# Side-chain replacements in an antibody Fv against the ParE toxin

The surface covered by this antibody Fv is a largely helical face of ParE, the toxin of the bacterial parDE type II toxin-antitoxin system. It mixes aromatic, polar and charged side chains and extends onto a neighbouring loop and strand.

Target sequence: MSCWTVRLTDRAAQDVEDILDWTLEQFGPLQLESYTDVINDALEALNAGPQLIDVRWRPELGDDVATLHVARHGRKGRHQLVFRVDETACLIEILRVLHDSMDLQRHLDS

Starting Fv: VH: EVQLVQSGAEVKKPGSSVKVSCKASGYTFRRRTISWVRQAPGQGLEWMGVIGVSIGFINYAQKFQGRVTITADESTSTAYMELSSLRSEDTAVYYCARASREGPGAFRYWGQGTLVTVSS VL: NFMLTQPHSVSESPGKTVTISCTRSSGDIELDSVQWYQQRPGSAPTTVIYENNKRPSGVPDRFSGSIDSSSNSASLTISGLKTEDEADYYCQSGDLLLEVQVFGGGTKLTVL

Co-folded model of the target and the binder:
Amino acid sequence: MSCWTVRLTDRAAQDVEDILDWTLEQFGPLQLESYTDVINDALEALNAGPQLIDVRWRPELGDDVATLHVARHGRKGRHQLVFRVDETACLIEILRVLHDSMDLQRHLDS
Amino acid sequence: EVQLVQSGAEVKKPGSSVKVSCKASGYTFRRRTISWVRQAPGQGLEWMGVIGVSIGFINYAQKFQGRVTITADESTSTAYMELSSLRSEDTAVYYCARASREGPGAFRYWGQGTLVTVSS
Amino acid sequence: NFMLTQPHSVSESPGKTVTISCTRSSGDIELDSVQWYQQRPGSAPTTVIYENNKRPSGVPDRFSGSIDSSSNSASLTISGLKTEDEADYYCQSGDLLLEVQVFGGGTKLTVL
């Protein structure tokens, strides 16, 4: 029985909107629909808590900060979820959704 | 009105590099993509890569991986494409291009093209 | 990656109909939007079809696009052919998962 709540910050929600906007512009509505599912599936996976085998803990980014790449279970994608875990509140807070080519420290601080 | 204005023609020697600019206007440059496409004389269109401005998204066609670098400067609304280790077969017109929500998936806006000639 | 293969050239008389094919080498063509471009010498390409069969404003309705899943191909059809339609035509499709765009090799249309 999972107690976890997954919540997007305003900045992370904006990141998702931006990613989906350029996906639509660059590839069209069929690919937009497909990639929306990829991102949502990764977010839903975190409802089971942060102890997933493909979660990477990032102490260099901050206390209790981790990442989960959206490319899971044969799905392809180029983004990762950057999140903070509050075990006391049973809360996973998505801080950013960033392309895997980006410097996480630089973009997380801004 | 959306416009993409490119830098002027260049003549280069084999082994050197070229950097072509593409200044965008008429839309919000931040958070949009710019692609680069080239066309050798008498040949077809060849996609080189894309940058998603401010979102850090960059990808290159496999053929150019390791030789091409695409960048953007938000303060000047300008994208750049740099191609290194030039060879005679890199002689081509280089275009920047942008998709639009009014025609999703299509490159609706094109720069005027920049001729790069590689000769010894 | 996939390739998009077009005939090198096609020709037809004014007033007739021509069809230019675009065959995808791998992956289902119906899953990724196909675009078509017209290019005249010395000019940048212009879009004539997007999302398989939609026309931008200003493109005559004698230009049409279609998809054939059984042959894994797209087609550009130009009816009522005019001499001004003489140009090079390119198909293009993207692969979101690889984050690439692919152009076909191009077809030179001659109107005789």

Binder residues are marked HC for the heavy chain or LC for the light chain, and numbering is sequential along each chain. All structures and changes in binding described here are computed predictions, not measurements.

## 1. LC L31->Q

LC L31, in CDR-L1, only grazes target L30 and Q31. The glutamine variant is predicted to match the starting design, which is retained. LC Q31 makes a backbone hydrogen bond to target Q31, but the choice between a hydrophobic and a polar side chain seems to matter little at so marginal a contact.

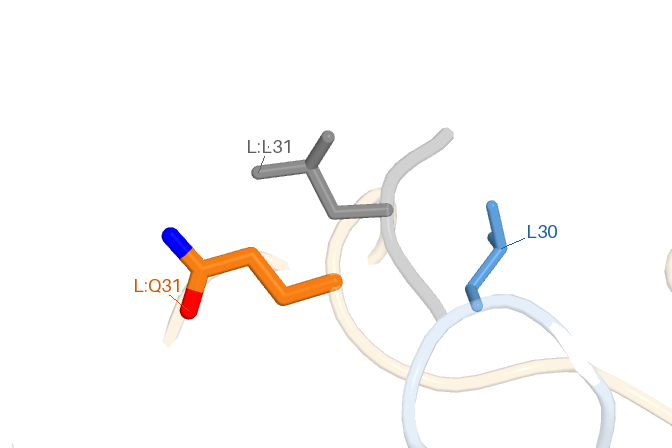
LC L31->Q near target L30, with the old side chain in gray, the new one in orange and the target in blue. Dashes in these pictures mark polar contacts in a single prediction; a bond that most other predictions lack is treated as absent in the text.

## 2. HC S35->R

HC S35, in CDR-H1, is in faint contact with target Q26. With arginine here, the Fv is a worse predicted binder than the starting design, so serine stays. The variant has no reliably modelled pose from which to read contacts. A long, charged side chain may simply not fit the space that serine occupies.

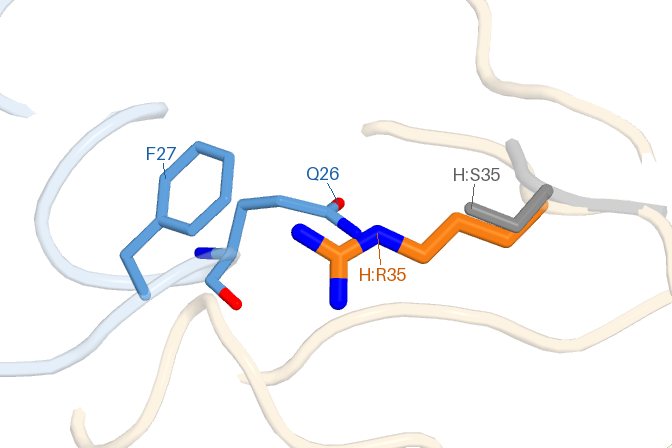
HC S35->R, laid onto the earlier design's pose, with target Q26 and F27.

## 3. LC D95->V

LC D95, in CDR-L3, brushes target F27. In the prediction, the valine variant looks like a worse binder than the best design so far and is set aside. Its placement on the target is uncertain, so contacts cannot explain the result. One possibility is that aspartate supports a loop shape that the branched, nonpolar valine does not.

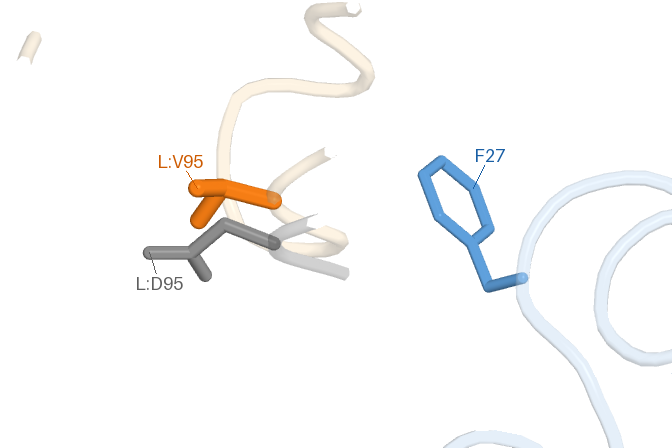
LC D95->V with target F27.

## 4. LC V100->E

LC V100, further along CDR-L3, also lies just within reach of target F27. Glutamate is computed to perform about as well and is not carried forward. It touches target F27 just as lightly, while HC T33 gains a hydrogen bond to target E25 and HC R98 loses its salt bridge to that residue. The position is probably exposed enough to accept a charge.

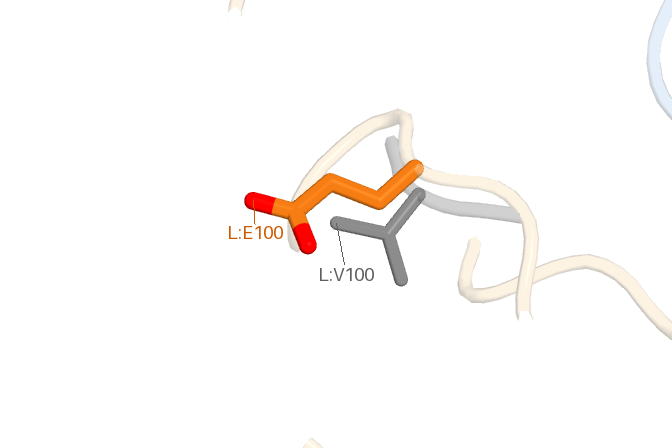
LC V100->E, with no target residue close enough to be drawn.

## 5. LC L96->F

LC L96, in CDR-L3, rests against target F27, Q31 and Y35. The phenylalanine variant is a far better predicted binder than the starting design and becomes the best design so far.

LC F96 keeps those contacts and also reaches target T23. Elsewhere, LC S33 gains a hydrogen bond between its backbone and that of target F27, and LC Q101 gains a hydrogen bond to target Q26. The salt bridge from HC R98 to target E25 is lost. The larger, flat ring probably fills this aromatic patch better than leucine and may settle the neighbouring light-chain residues against the target.

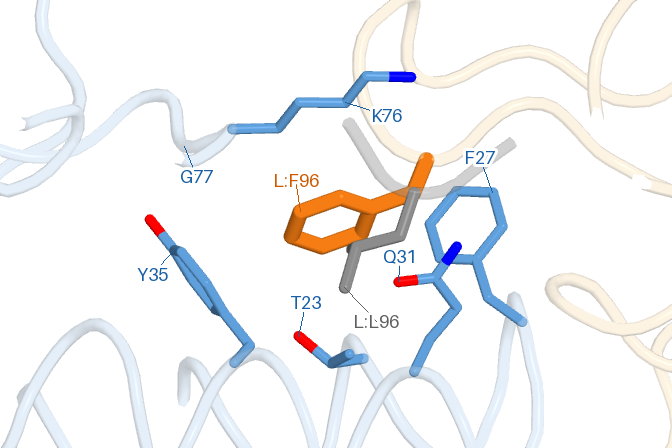
LC L96->F with target T23, F27, Q31, Y35, K76 and G77.

## 6. LC L97->I

LC L97, the adjacent CDR-L3 residue, lies against K76 in a target loop. As modelled, the isoleucine variant looks neither better nor worse than the best design so far, and leucine stays. LC I97 keeps the contact with target K76 and adds a backbone hydrogen bond to target R78. The two isomers presumably offer similar nonpolar surface to the lysine's hydrocarbon stem.

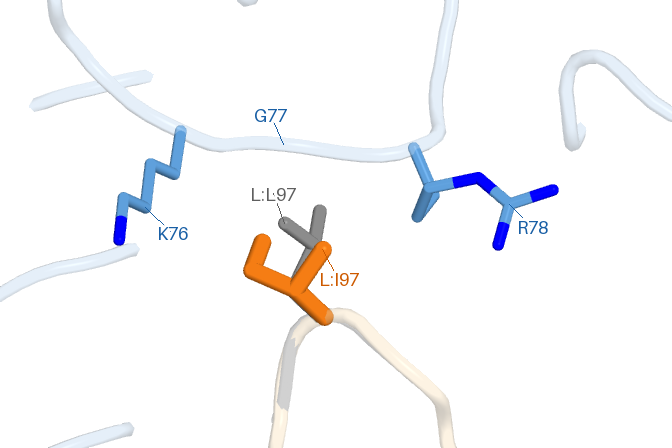
LC L97->I with target K76, G77 and R78.

## 7. HC G56->D

HC G56, in CDR-H2, makes only glancing contact with target M102. The aspartate variant is predicted to outperform the best design so far and is carried forward along with LC F96.

HC D56 lies against target H107 and forms a hydrogen bond with it, although HC T33 loses its packing against target W22. A carboxylate is a good hydrogen-bond partner for histidine, so the gain plausibly comes from engaging a residue that glycine cannot reach.

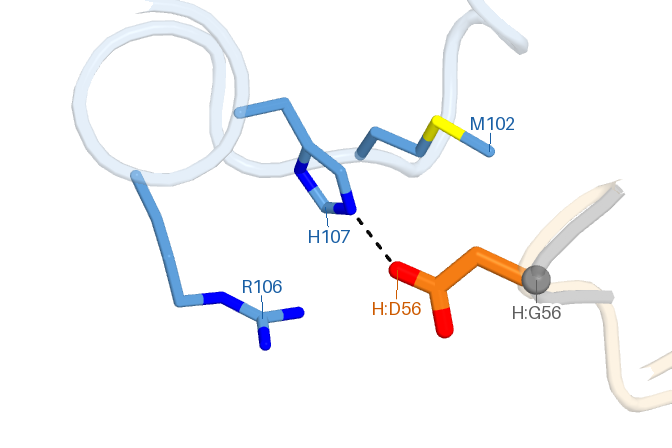
HC G56->D with target M102, R106 and H107.

## 8. HC G52->A

HC G52, also in CDR-H2, has no consistent contact with the target. The alanine variant is a better predicted binder than the best design so far, and this replacement is kept too.

The new methyl group meets target W22, and HC T33 and HC V50 now press against that tryptophan as well. HC R101 loses its salt bridge to target D21, and LC F96 its packing against target T23. Closer nonpolar packing around the indole ring appears to outweigh these losses, and alanine may also stiffen the loop.

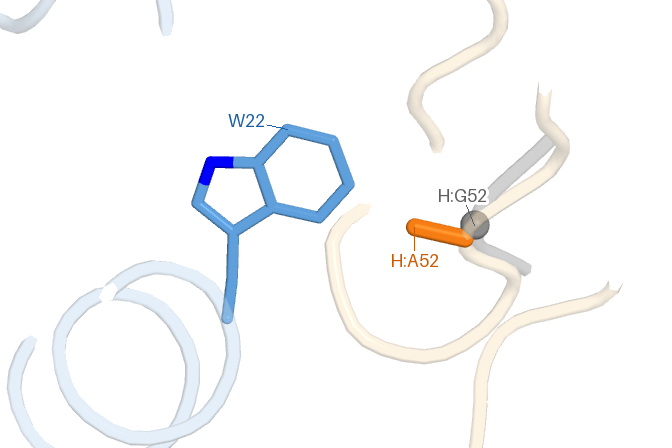
HC G52->A with target W22.

## 9. HC T33->A

HC T33, in CDR-H1, sits against target W22 and E25, hydrogen-bonds to target E25 and Q26, and makes a backbone hydrogen bond to the same glutamate. Predicted binding with alanine roughly matches the best design so far, so threonine is retained.

HC A33 preserves the packing against target W22 and the backbone bond but loses the side-chain hydrogen bonds, while LC F96 regains target T23. The hydroxyl may contribute little overall, because its bonds to the target replace bonds to water.

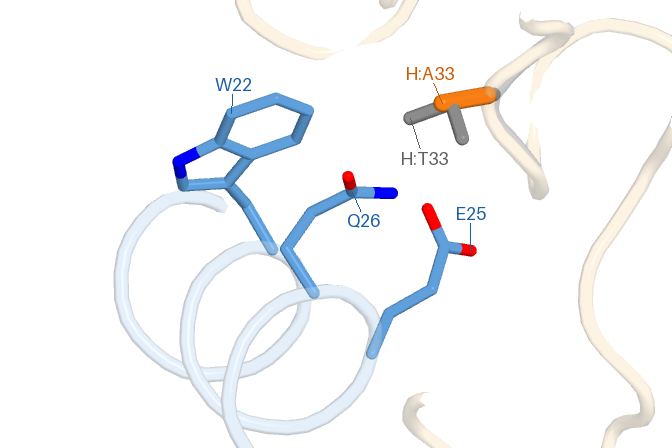
HC T33->A with target W22, E25 and Q26.

## 10. HC R108->K

HC R108, in CDR-H3, makes no lasting contact with ParE. The lysine variant is expected to be about as good a binder as the best design so far and is not adopted. Lysine keeps the positive charge and likewise finds no steady partner, which probably leaves the interface undisturbed.

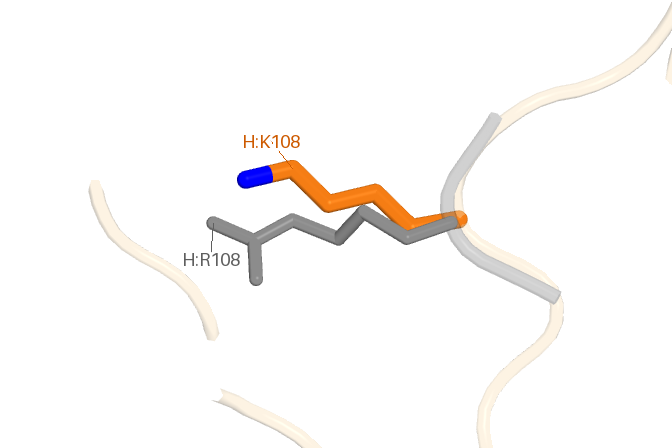
HC R108->K, with no target residue near enough to be shown.

## 11. LC L98->S

LC L98, in CDR-L3, does not engage the target consistently. The serine variant looks neither stronger nor weaker in predicted binding, and the best design so far stands. LC S98 merely skims target R78. Removing the hydrophobic bulk has little effect, which suggests that this side chain bears little of the interface.

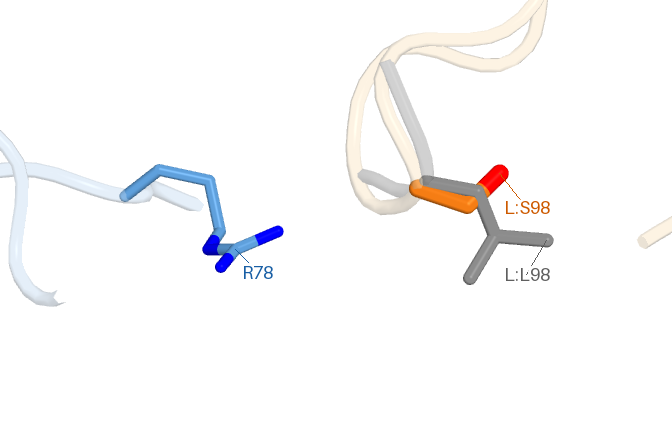
LC L98->S with target R78.

## 12. HC V53->L

HC V53 follows HC A52 in CDR-H2 but has no stable target contact. The leucine variant is computed to match the best design so far, so valine stays. The longer side chain still gains no persistent contact, perhaps because it points away from the target.

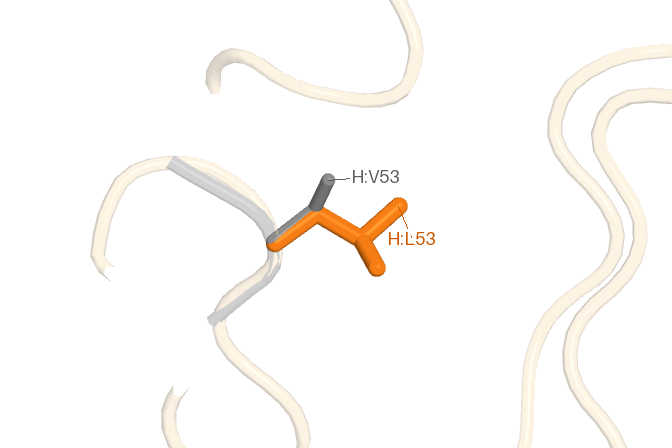
HC V53->L, with no target residue within drawing range.

## 13. HC P104->A

HC P104, in CDR-H3, nestles against target L24, E25 and G28. The alanine variant is about as good a predicted binder as the best design so far, which keeps its proline. HC A104 only brushes the same residues. The looser contact carries no evident cost, suggesting that this packing is a minor contributor.

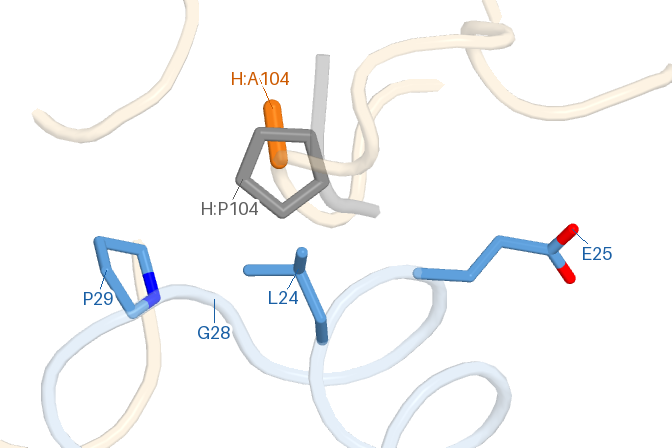
HC P104->A with target L24, E25, G28 and P29.

## 14. LC L97->V

In the best design so far, LC L97 leans on target K76 and R78 and makes a backbone hydrogen bond to the latter. The valine variant looks like neither a better nor a worse binder in the prediction and is not kept. LC V97 loses the packing against target R78 but holds the other contacts. Leucine, isoleucine and valine may be interchangeable here because each reaches target K76 and permits the backbone bond.

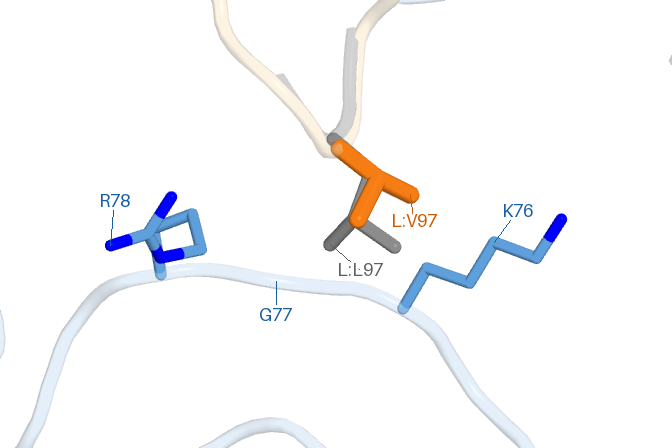
LC L97->V with target K76, G77 and R78.

## The resulting design

The best design overall is LC L96->F + HC G56->D + HC G52->A. It is predicted to bind far better than the starting Fv, and its interface is modelled with confidence.

Final Fv: VH: EVQLVQSGAEVKKPGSSVKVSCKASGYTFRRRTISWVRQAPGQGLEWMGVIAVSIDFINYAQKFQGRVTITADESTSTAYMELSSLRSEDTAVYYCARASREGPGAFRYWGQGTLVTVSS VL: NFMLTQPHSVSESPGKTVTISCTRSSGDIELDSVQWYQQRPGSAPTTVIYENNKRPSGVPDRFSGSIDSSSNSASLTISGLKTEDEADYYCQSGDFLLEVQVFGGGTKLTVL

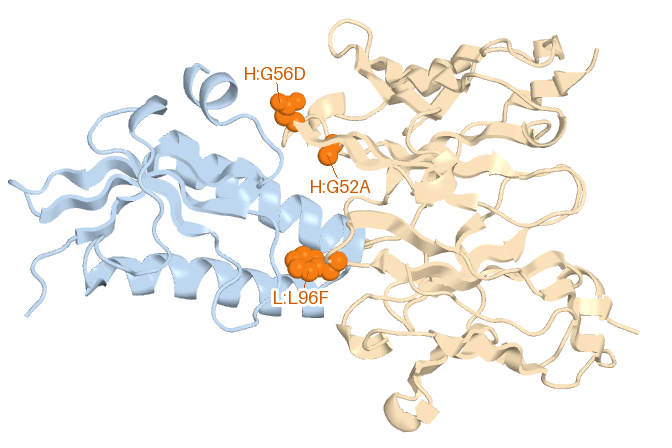
The whole final complex, with ParE in pale blue, the Fv in pale orange and the side chains that differ from the start as orange spheres.

## What ParE wants from a binder

The predictions favor close packing against the target's aromatic residues. The largest gain comes from an aromatic ring at LC 96, facing target F27, Q31 and Y35. Around target W22, they favor a small nonpolar side chain at HC 52, alongside HC T33, V50, I55 and F57. At HC 56, they prefer aspartate, a hydrogen-bond partner for target H107, to glycine.

Polar contacts complete the modelled interface: LC E99 pairs with target R78 and H99, LC Q101 with target Q26, and LC D32 with target Q31. The backbones of HC G105 and LC S33 bond to those of target E25 and F27, respectively. None of these binder positions is varied, so their individual importance is unknown.

LC 97 accepts any of the branched aliphatic side chains, and the replacements tried at LC 31, 98 and 100 and at HC 33, 53, 104 and 108 change predicted binding little. The predictions argue against arginine at HC 35 and valine at LC 95, where the small, polar serine and aspartate are favored even though they hardly touch the target.